# Fitting a minibinder to phospholipase A2 PC1

This site poses a mixed chemical problem: a binder has to cover greasy side chains, satisfy the exposed backbone of a glycine-rich loop, and accommodate nearby carboxylates that are costly to strip of water. The target is basic phospholipase A2 PC1 from Laticauda colubrina, and the binder is a three-helix protein of 74 residues. All structures and binding outcomes here are predictions, with no measurements behind them.

Target sequence: NLVQFSELIQCVNKGKRATYHYMDYGCYCGKGGSGTPVDALDRCCKTHDDCYGQAEKKGCFPLLSLYNFACFPGAPQCGKGNTCQRFVCACDLKAALCFAKSPYNNNNYNIDIKKKCQTLIYMRLQTQ

Starting binder: MSEEAKRIIESIMRRLLEELEERGLEDEAEFVFAVAQRQIRRFAERHGLDVEAYDEFTQRVMESLYESLKSRLN

Here is the predicted structure of the unmutated complex.
């Protein structure tokens, strides 16, 4: 579940950056959910969203699914579980690893989503 | 927005608060609630539901639970 997601982020991040920094970043980390991702970190969040969408299509419930993972020195790993547990854990682990390897640009924290995250081209195509 | 949808959202958010408290991760509440709200918003989008209503109701639940959490930490 999402509490375990925060644990995975903390495990990989090793205290370098609190999860607070990822809750309102770019167009896809936290608030928002449209437009072109602004950088590599924002793409991590969009990929995570898409992964949760795929889990939902499989009948899984990512927000509340309790899965098994371990935070060992050197790397966190997903443990055993049913198909949904393993899939959702994989979504969260991939995102946590993606966050840790992506540059963090302070200028992309708390951006104006209404100005910078709109898909005007998409809206035009939808009205044709 | 149906009363059933409201109860489901409240149940999801309350369960997450309980998980935070059980694990001693109360400091992570802002992050967890922000991600939860985003995912509930995206769910409403994917299913053609009233996104603004879902987002606004989830926000009110988040604020209520966050205030409750703060009062218990003192």
């Amino acid at each position: 579940n999402l509490v375990q997601f925060s644990e995975l982020i903390q495990c990989v991040n090793k205290g370098k950056r609190a999860t607070y920094h990822y809750m309102d970043y770019g167009c896809y980390c936290g608030k928002g959910g449209s437009g072109t991702p602004v950088d590599a970190l924002d793409r991590c969040c969009k990929t995570h969203d898409d992964c949760y969408g795929q889990a939902e299509k499989k009948g899984c419930f990512p927000l509340l699914s309790l899965y098994n993972f371990a935070c060992f020195p050197g790397a966190p790993q997903c443990g055993k579980g049913n198909t949904c547990q393993r899939f959702v854990c994989a979504c969260d682990l991939k995102a946590a690893l993606c966050f840790a390897k992506s540059p963090y640009n302070n200028n992309n924290y708390n951006i104006d989503i209404k100005k910078k995250c709109q898909t005007l081209i998409y809206m035009r195509l939808q009205t044709q | 927005m149906s009363e059933e949808a409201k109860r489901i959202i409240e149940s999801i958010m309350r369960r997450l608060l309980e998980e935070l408290e059980e694990r001693g991760l109360e400091d992570e509440a802002e992050f967890v609630f922000a991600v939860a709200q985003r995912q509930i918003r995206r769910f409403a989008e994917r299913h053609g539901l009233d996104v603004e209503a879902y987002d606004e109701f989830t926000q009110r639940v988040m604020e209520s639970l966050y205030e409750s959490l703060k009062s218990r930490l003192n």

The binder starts with helices 1 and 2 against the target. Each round mutates the best design so far, called the working design, and is judged against it.

## Round 1: R15Q

Computed binding is essentially unaltered by R15Q. On helix 1, arginine and glutamine both rest against the target's Leu64, so this contact seems not to need a charge. The working design keeps Arg15.

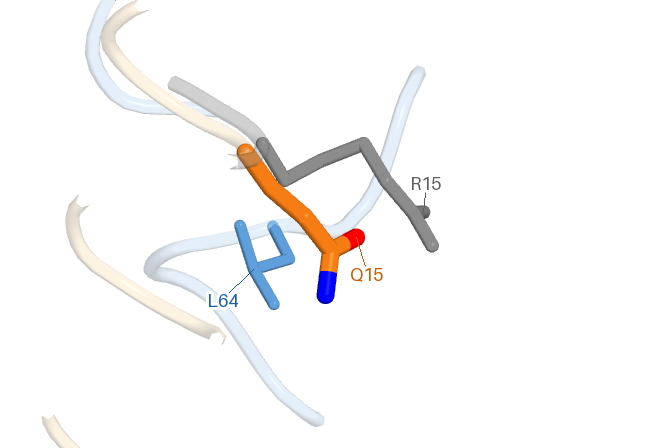
R15Q beside target Leu64, with the old side chain gray, the new one orange and target residues blue. These views use one predicted model apiece and draw its polar contacts as dashes; some don't hold up in repeat predictions, and the text doesn't count them.

## Round 2: F43Y

The F43Y variant's predicted affinity is about the same. Either ring on helix 2 lies against the target's Glu56, and the added hydroxyl finds no hydrogen-bond partner there. The mutation is set aside.

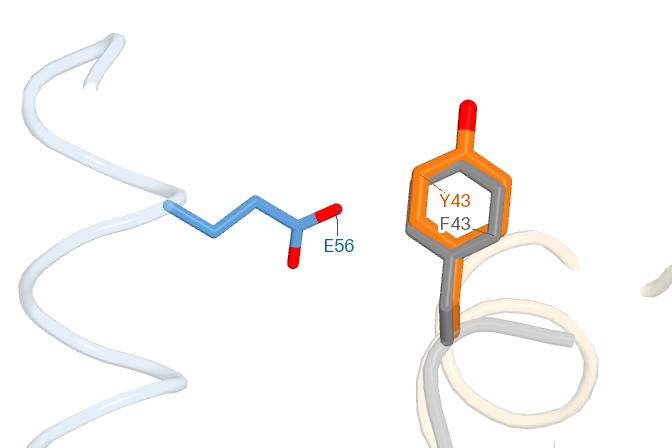
F43Y beside target Glu56.

## Round 3: I12Y, R38N, R46L

The modelled outcome of I12Y, R38N and R46L is a large loss of binding, and none is kept. On helix 2, Arg38 forms a salt bridge with target Asp49 and hydrogen-bonds to the loop backbone at Tyr28, Gly30, Lys31 and Gly32. The shorter asparagine only leans on Gly30 and Lys31. Binder Leu46 also gives up a salt bridge to target Glu56.

On helix 1, Tyr12 adds a hydrogen bond to the target's Leu63 backbone, but binder Arg15 and Leu16 lose their packing. The missing polar anchors are a plausible cause, though the three mutations cannot be separated.

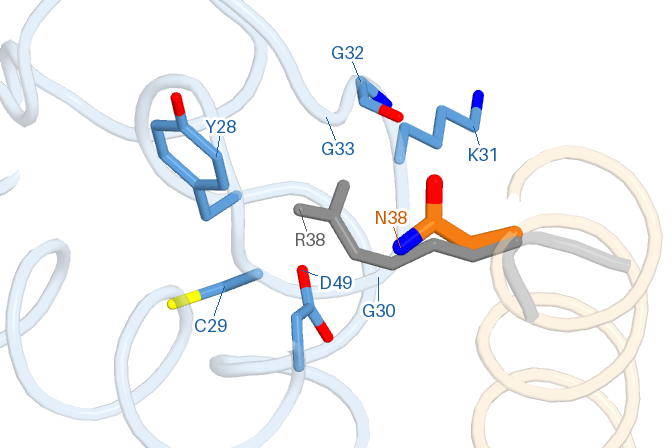
R38N with target Asp49 and the loop from Tyr28 to Gly33.

## Round 4: A34S

A34S is not predicted to alter the association appreciably. Ala34 on helix 2 only grazes target Met23, and serine merely adds a brush with Gly30, apparently too little to matter. Alanine stays.

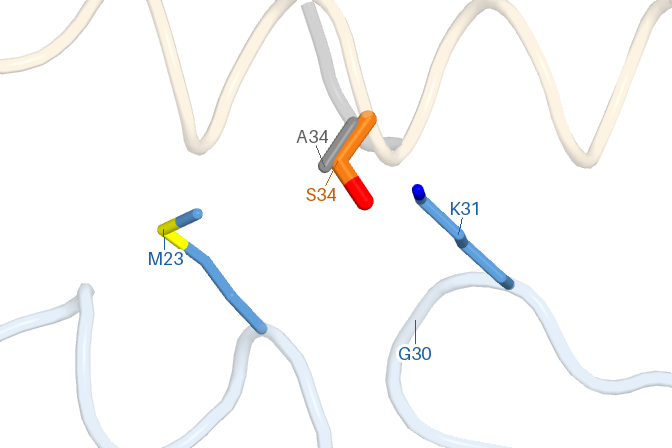
A34S near target Met23, Gly30 and Lys31.

## Round 5: L20A, E28K, R42L

Engineered into the working design, L20A, E28K and R42L roughly preserve predicted binding. Ala20 on helix 1 still meets target Val3. On helix 2, Lys28 trades glutamate's hydrogen bond to target Thr19 for one to Gln10.

Binder Leu42 stays against target Asp49 but loses arginine's salt bridges to Asp49 and Asp50 and its bond to the Gly33 backbone. Binder Phe31 also slips off target Tyr22. The contacts don't explain why these losses cost so little. The set is not adopted.

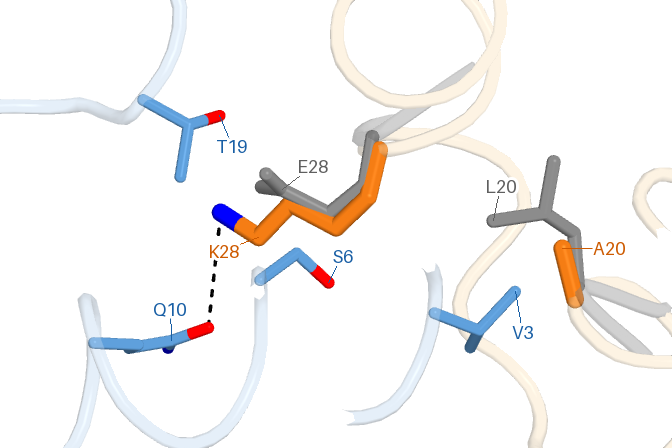
E28K and L20A with target Val3, Ser6, Gln10 and Thr19.

## Round 6: E19I, Q39R, F43Y

Modelled binding is about unchanged for E19I, Q39R and F43Y. Ile19 keeps helix 1 against target Val3. On helix 2, Gln39 hydrogen-bonds to target Asp49, whereas arginine bonds to its backbone and forms salt bridges with both Asp49 and Glu56.

However, binder Tyr43 has no lasting contact, and Ile12 loses target Leu63. Gains and losses may cancel, and the working design stands.

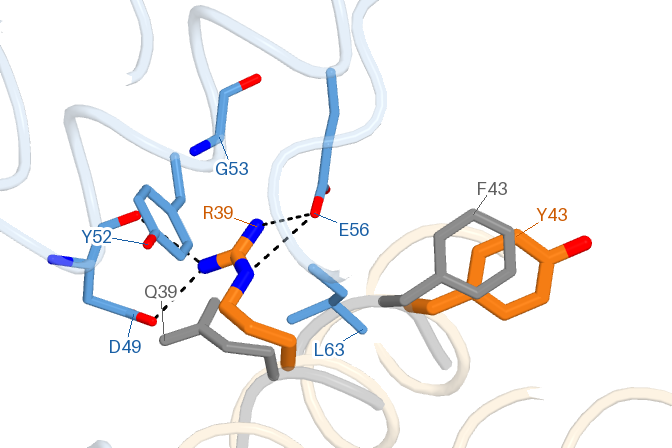
Q39R and F43Y with target Asp49, Tyr52, Gly53, Glu56 and Leu63.

## Round 7: E19I, E30H, F43Y

Computed binding is tighter with E19I, E30H and F43Y, and all three enter the working design. Their target partners stay the same: Val3 for Ile19, Met23 for His30 on helix 2, and Glu56, now only lightly, for Tyr43.

Removing carboxylates from beside hydrophobic residues may make the interface cheaper to bury. Comparison with round 6 points toward His30, but that variant also carried Q39R, so no single mutation can take the credit.

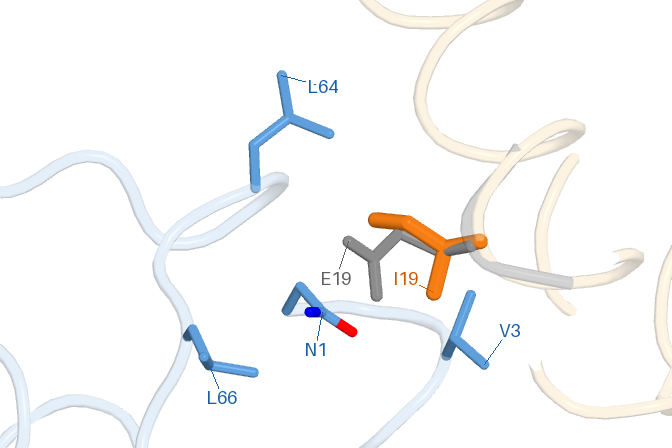
E19I with target Asn1, Val3, Leu64 and Leu66.

## Round 8: R38H

The R38H variant's predicted affinity is higher, and it becomes the working design. Histidine keeps the packing against target Tyr28, Gly30 and Asp49. Of arginine's backbone hydrogen bonds it retains only that to Tyr28, and a hydrogen bond replaces the Asp49 salt bridge.

Further along helix 2, Arg42, Arg46 and His47 gain packing against target Gly33, Gly53 and Glu56 respectively, although Arg42 loses its bridge to Asp50. A reasonable inference is that the compact ring lets the helix settle closer while still linking the loop to Asp49, which asparagine did not do.

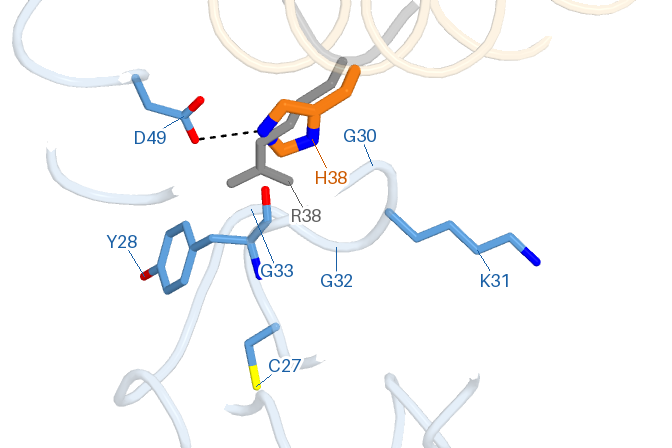
R38H with target Tyr28, Gly30 to Gly33, and Asp49.

## Round 9: Y54V

The predicted outcome of Y54V is no real change in binding. Neither side chain on helix 3 holds a target contact, and a new one between binder Ile40 and target Leu63 brings no evident benefit. Tyr54 stays.

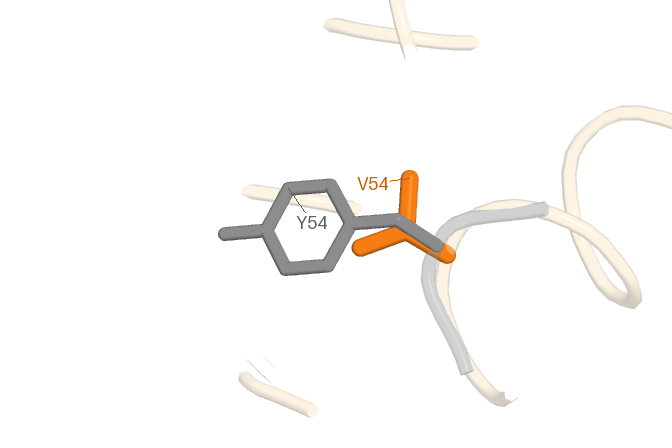
Y54V, with no target residue near enough to draw.

## Round 10: L20A

L20A alone leaves the modelled association much as it was. Alanine scarcely reaches target Val3, which suggests that leucine's contact there contributes little. The working design retains Leu20.

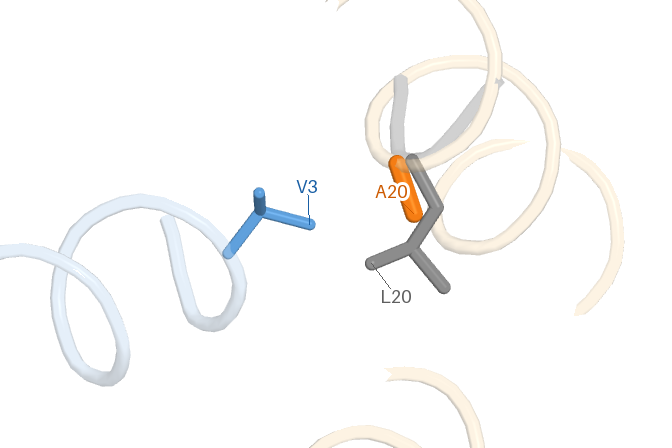
L20A beside target Val3.

## Round 11: L20Y

Built into the working design, L20Y loosens predicted binding sharply and is rejected. Tyrosine only skims target Val3, which binder Arg23 now touches.

Alanine gave up the same packing harmlessly, so lost contact is an unlikely cause. More probably the bulky ring fits poorly near the end of helix 1, though the contacts don't show this directly.

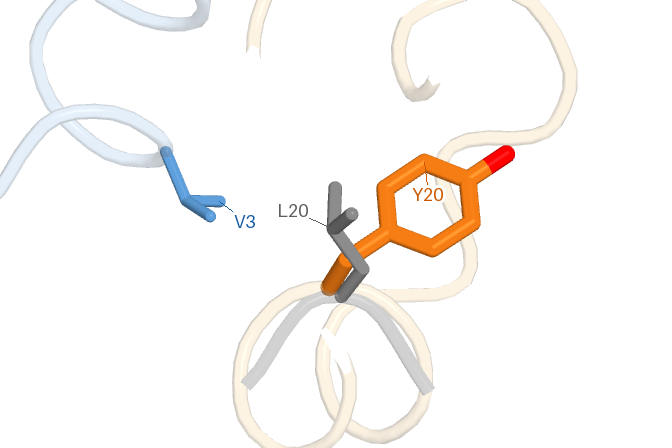
L20Y beside target Val3.

## Round 12: L20A, H38R, D55W

Modelled binding is impaired by L20A, H38R and D55W, so the set is dropped. Binder Ala20 again has little hold on target Val3, while Trp55 gives helix 3 a contact with target Lys31.

Binder Arg38 recovers the salt bridge to target Asp49 and backbone bonds to Gly30 and Gly32, yet the packing gained in round 8 disappears. Given rounds 8 and 10, the return to arginine is the likeliest cause, although D55W is untested alone.

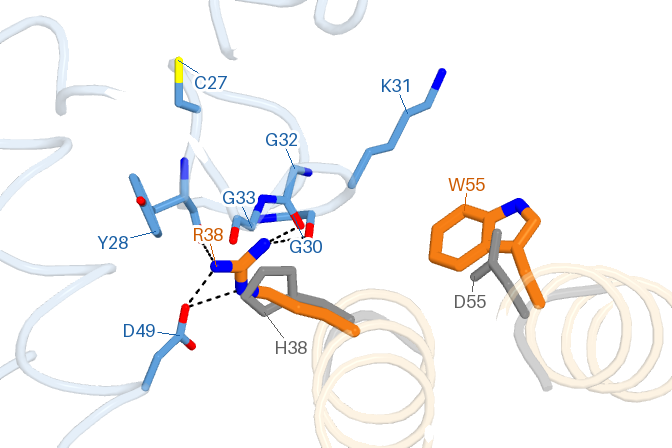
H38R and D55W with target Tyr28, Gly30 to Gly33, and Asp49.

## Round 13: R23F

Computed binding is far weaker with R23F. Arg23, at the end of helix 1, forms a salt bridge with target Glu7, whereas phenylalanine finds no stable partner. That charge pair appears to pin this edge of the interface, and Arg23 is kept.

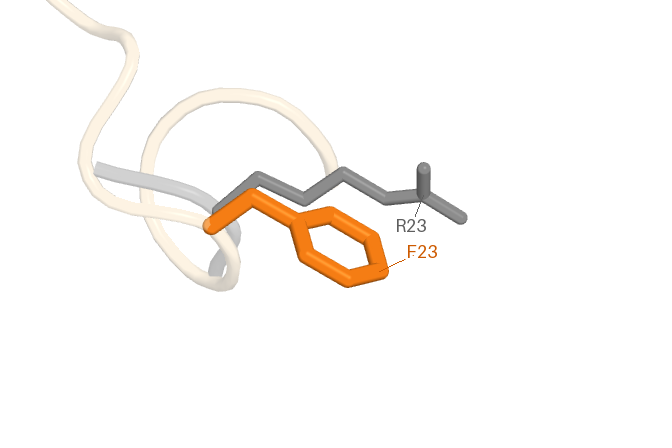
R23F, with the old binder overlaid on the new pose and no target residue near enough to draw.

## Round 14: L25K

The L25K variant's expected affinity is about the same. At the start of helix 2, lysine lies against target Glu7 as leucine does, without forming a salt bridge. Binder Glu28 adds a hydrogen bond to target Gln10, to no clear advantage. Leu25 remains.

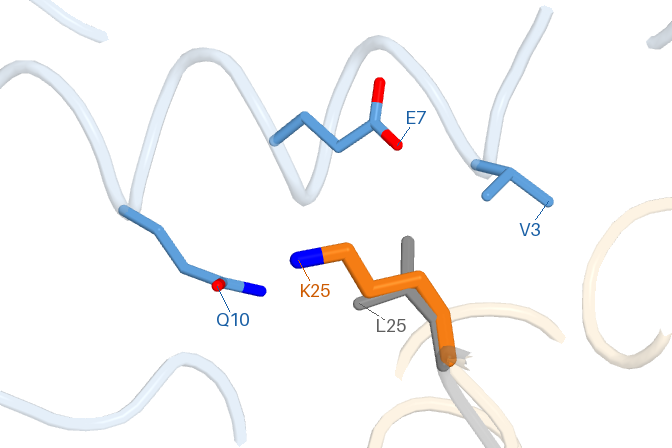
L25K with target Val3, Glu7 and Gln10.

## Round 15: M13L, E28D, E45R

The computed outcome of M13L, E28D and E45R is no real change, and none is carried forward. Binder Asp28 shifts its packing to target Ser6 but keeps the hydrogen bond to Thr19. Position 13 stays off the interface, and position 45 only brushes the target's loop.

Binder Arg42 gains a bond to the target's Asp49 backbone, perhaps offsetting helix 2's lost packing at target Gly33 and Gly53 and lost hydrogen bond to Glu56.

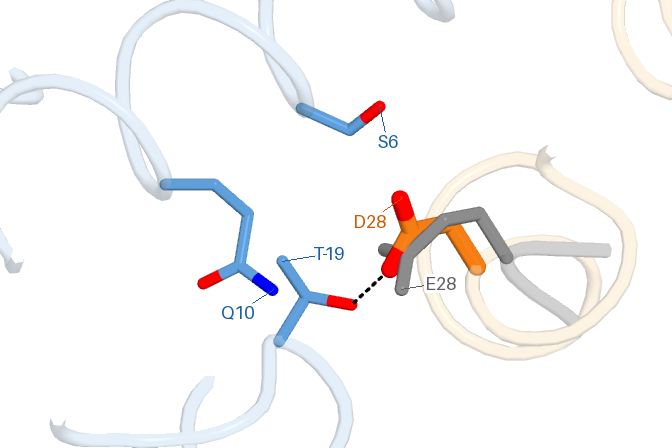
E28D with target Ser6, Gln10 and Thr19.

## Round 16: E56D

E56D does not noticeably alter the predicted association. This is the binder's own Glu56, on helix 3, where neither acid engages the target steadily. Glutamate stays.

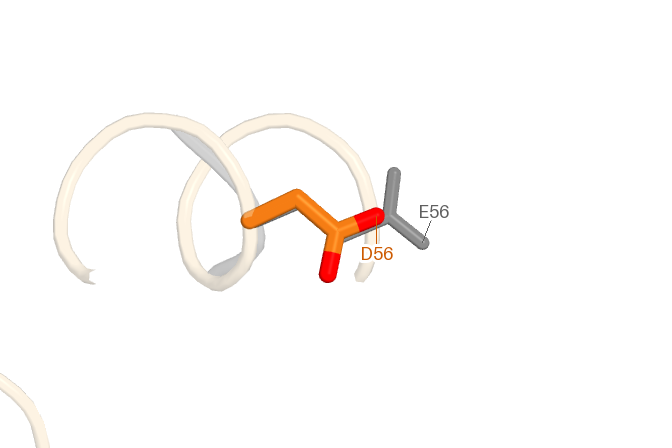
Binder E56D, with no target residue near enough to draw.

## Round 17: R15V

Introduced into the working design, R15V roughly preserves modelled binding. Valine meets target Leu64 as arginine and glutamine do, so a little aliphatic surface seems sufficient. The mutation is not kept.

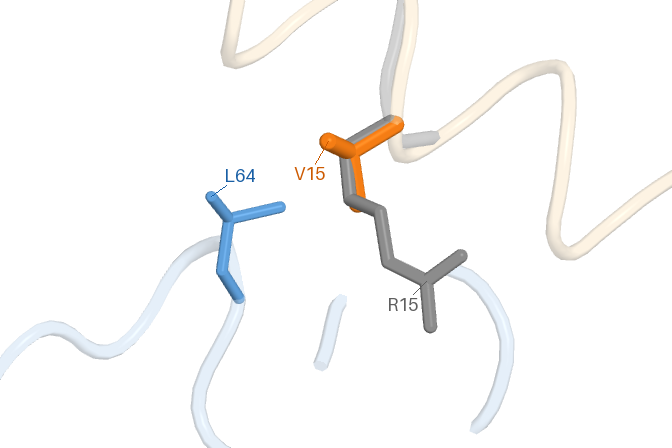
R15V beside target Leu64.

## The final design and what this target wants

The best design is the one from round 8, carrying E19I, E30H, R38H and F43Y. It is predicted to bind far better than the starting binder.

Final sequence: MSEEAKRIIESIMRRLLEILEERGLEDEAHFVFAVAQHQIRRYAERHGLDVEAYDEFTQRVMESLYESLKSRLN

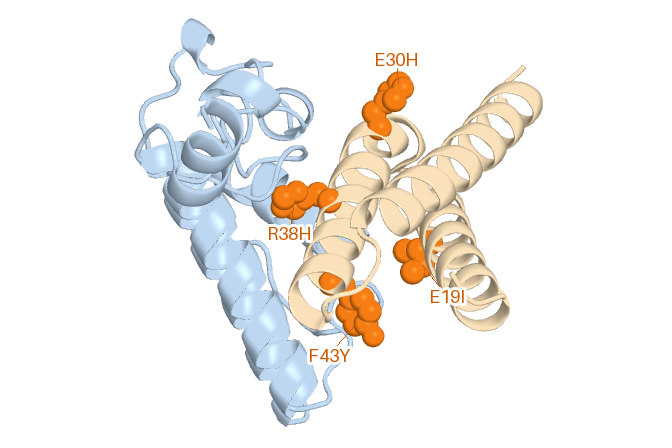
The final complex, with the target pale blue, the binder pale orange and the mutated side chains as orange spheres.

The predictions favor a hydrophobic patch flanked by well-placed polar groups. Binder Phe31 sits among target Phe5, Ile9, Tyr22 and Met23, while binder Ile12, Leu16, Val32 and Val35 cover target Leu2, Val3, Leu63 and Leu64. These roles rest on modelled contacts, since none of these positions is mutated alone.

The clearest predicted preferences are for arginine at binder position 23, paired with target Glu7, and histidine at 38, linking the target's Tyr28 backbone to Asp49. Ile19, His30 and Tyr43 are favored as a group. Binder Gln39, Arg42, Arg46 and His47 supply polar partners for target Asp49 and Glu56, though their individual worth is unresolved.

The predictions argue against tyrosine at 20, phenylalanine at 23, and the combination of I12Y, R38N and R46L. Binder positions 15, 25, 34, 54 and 56 tolerate the substitutions tried. Extra salt bridges do not reliably improve predicted binding, and at the target's loop a compact polar side chain is favored over a longer one that makes more bonds.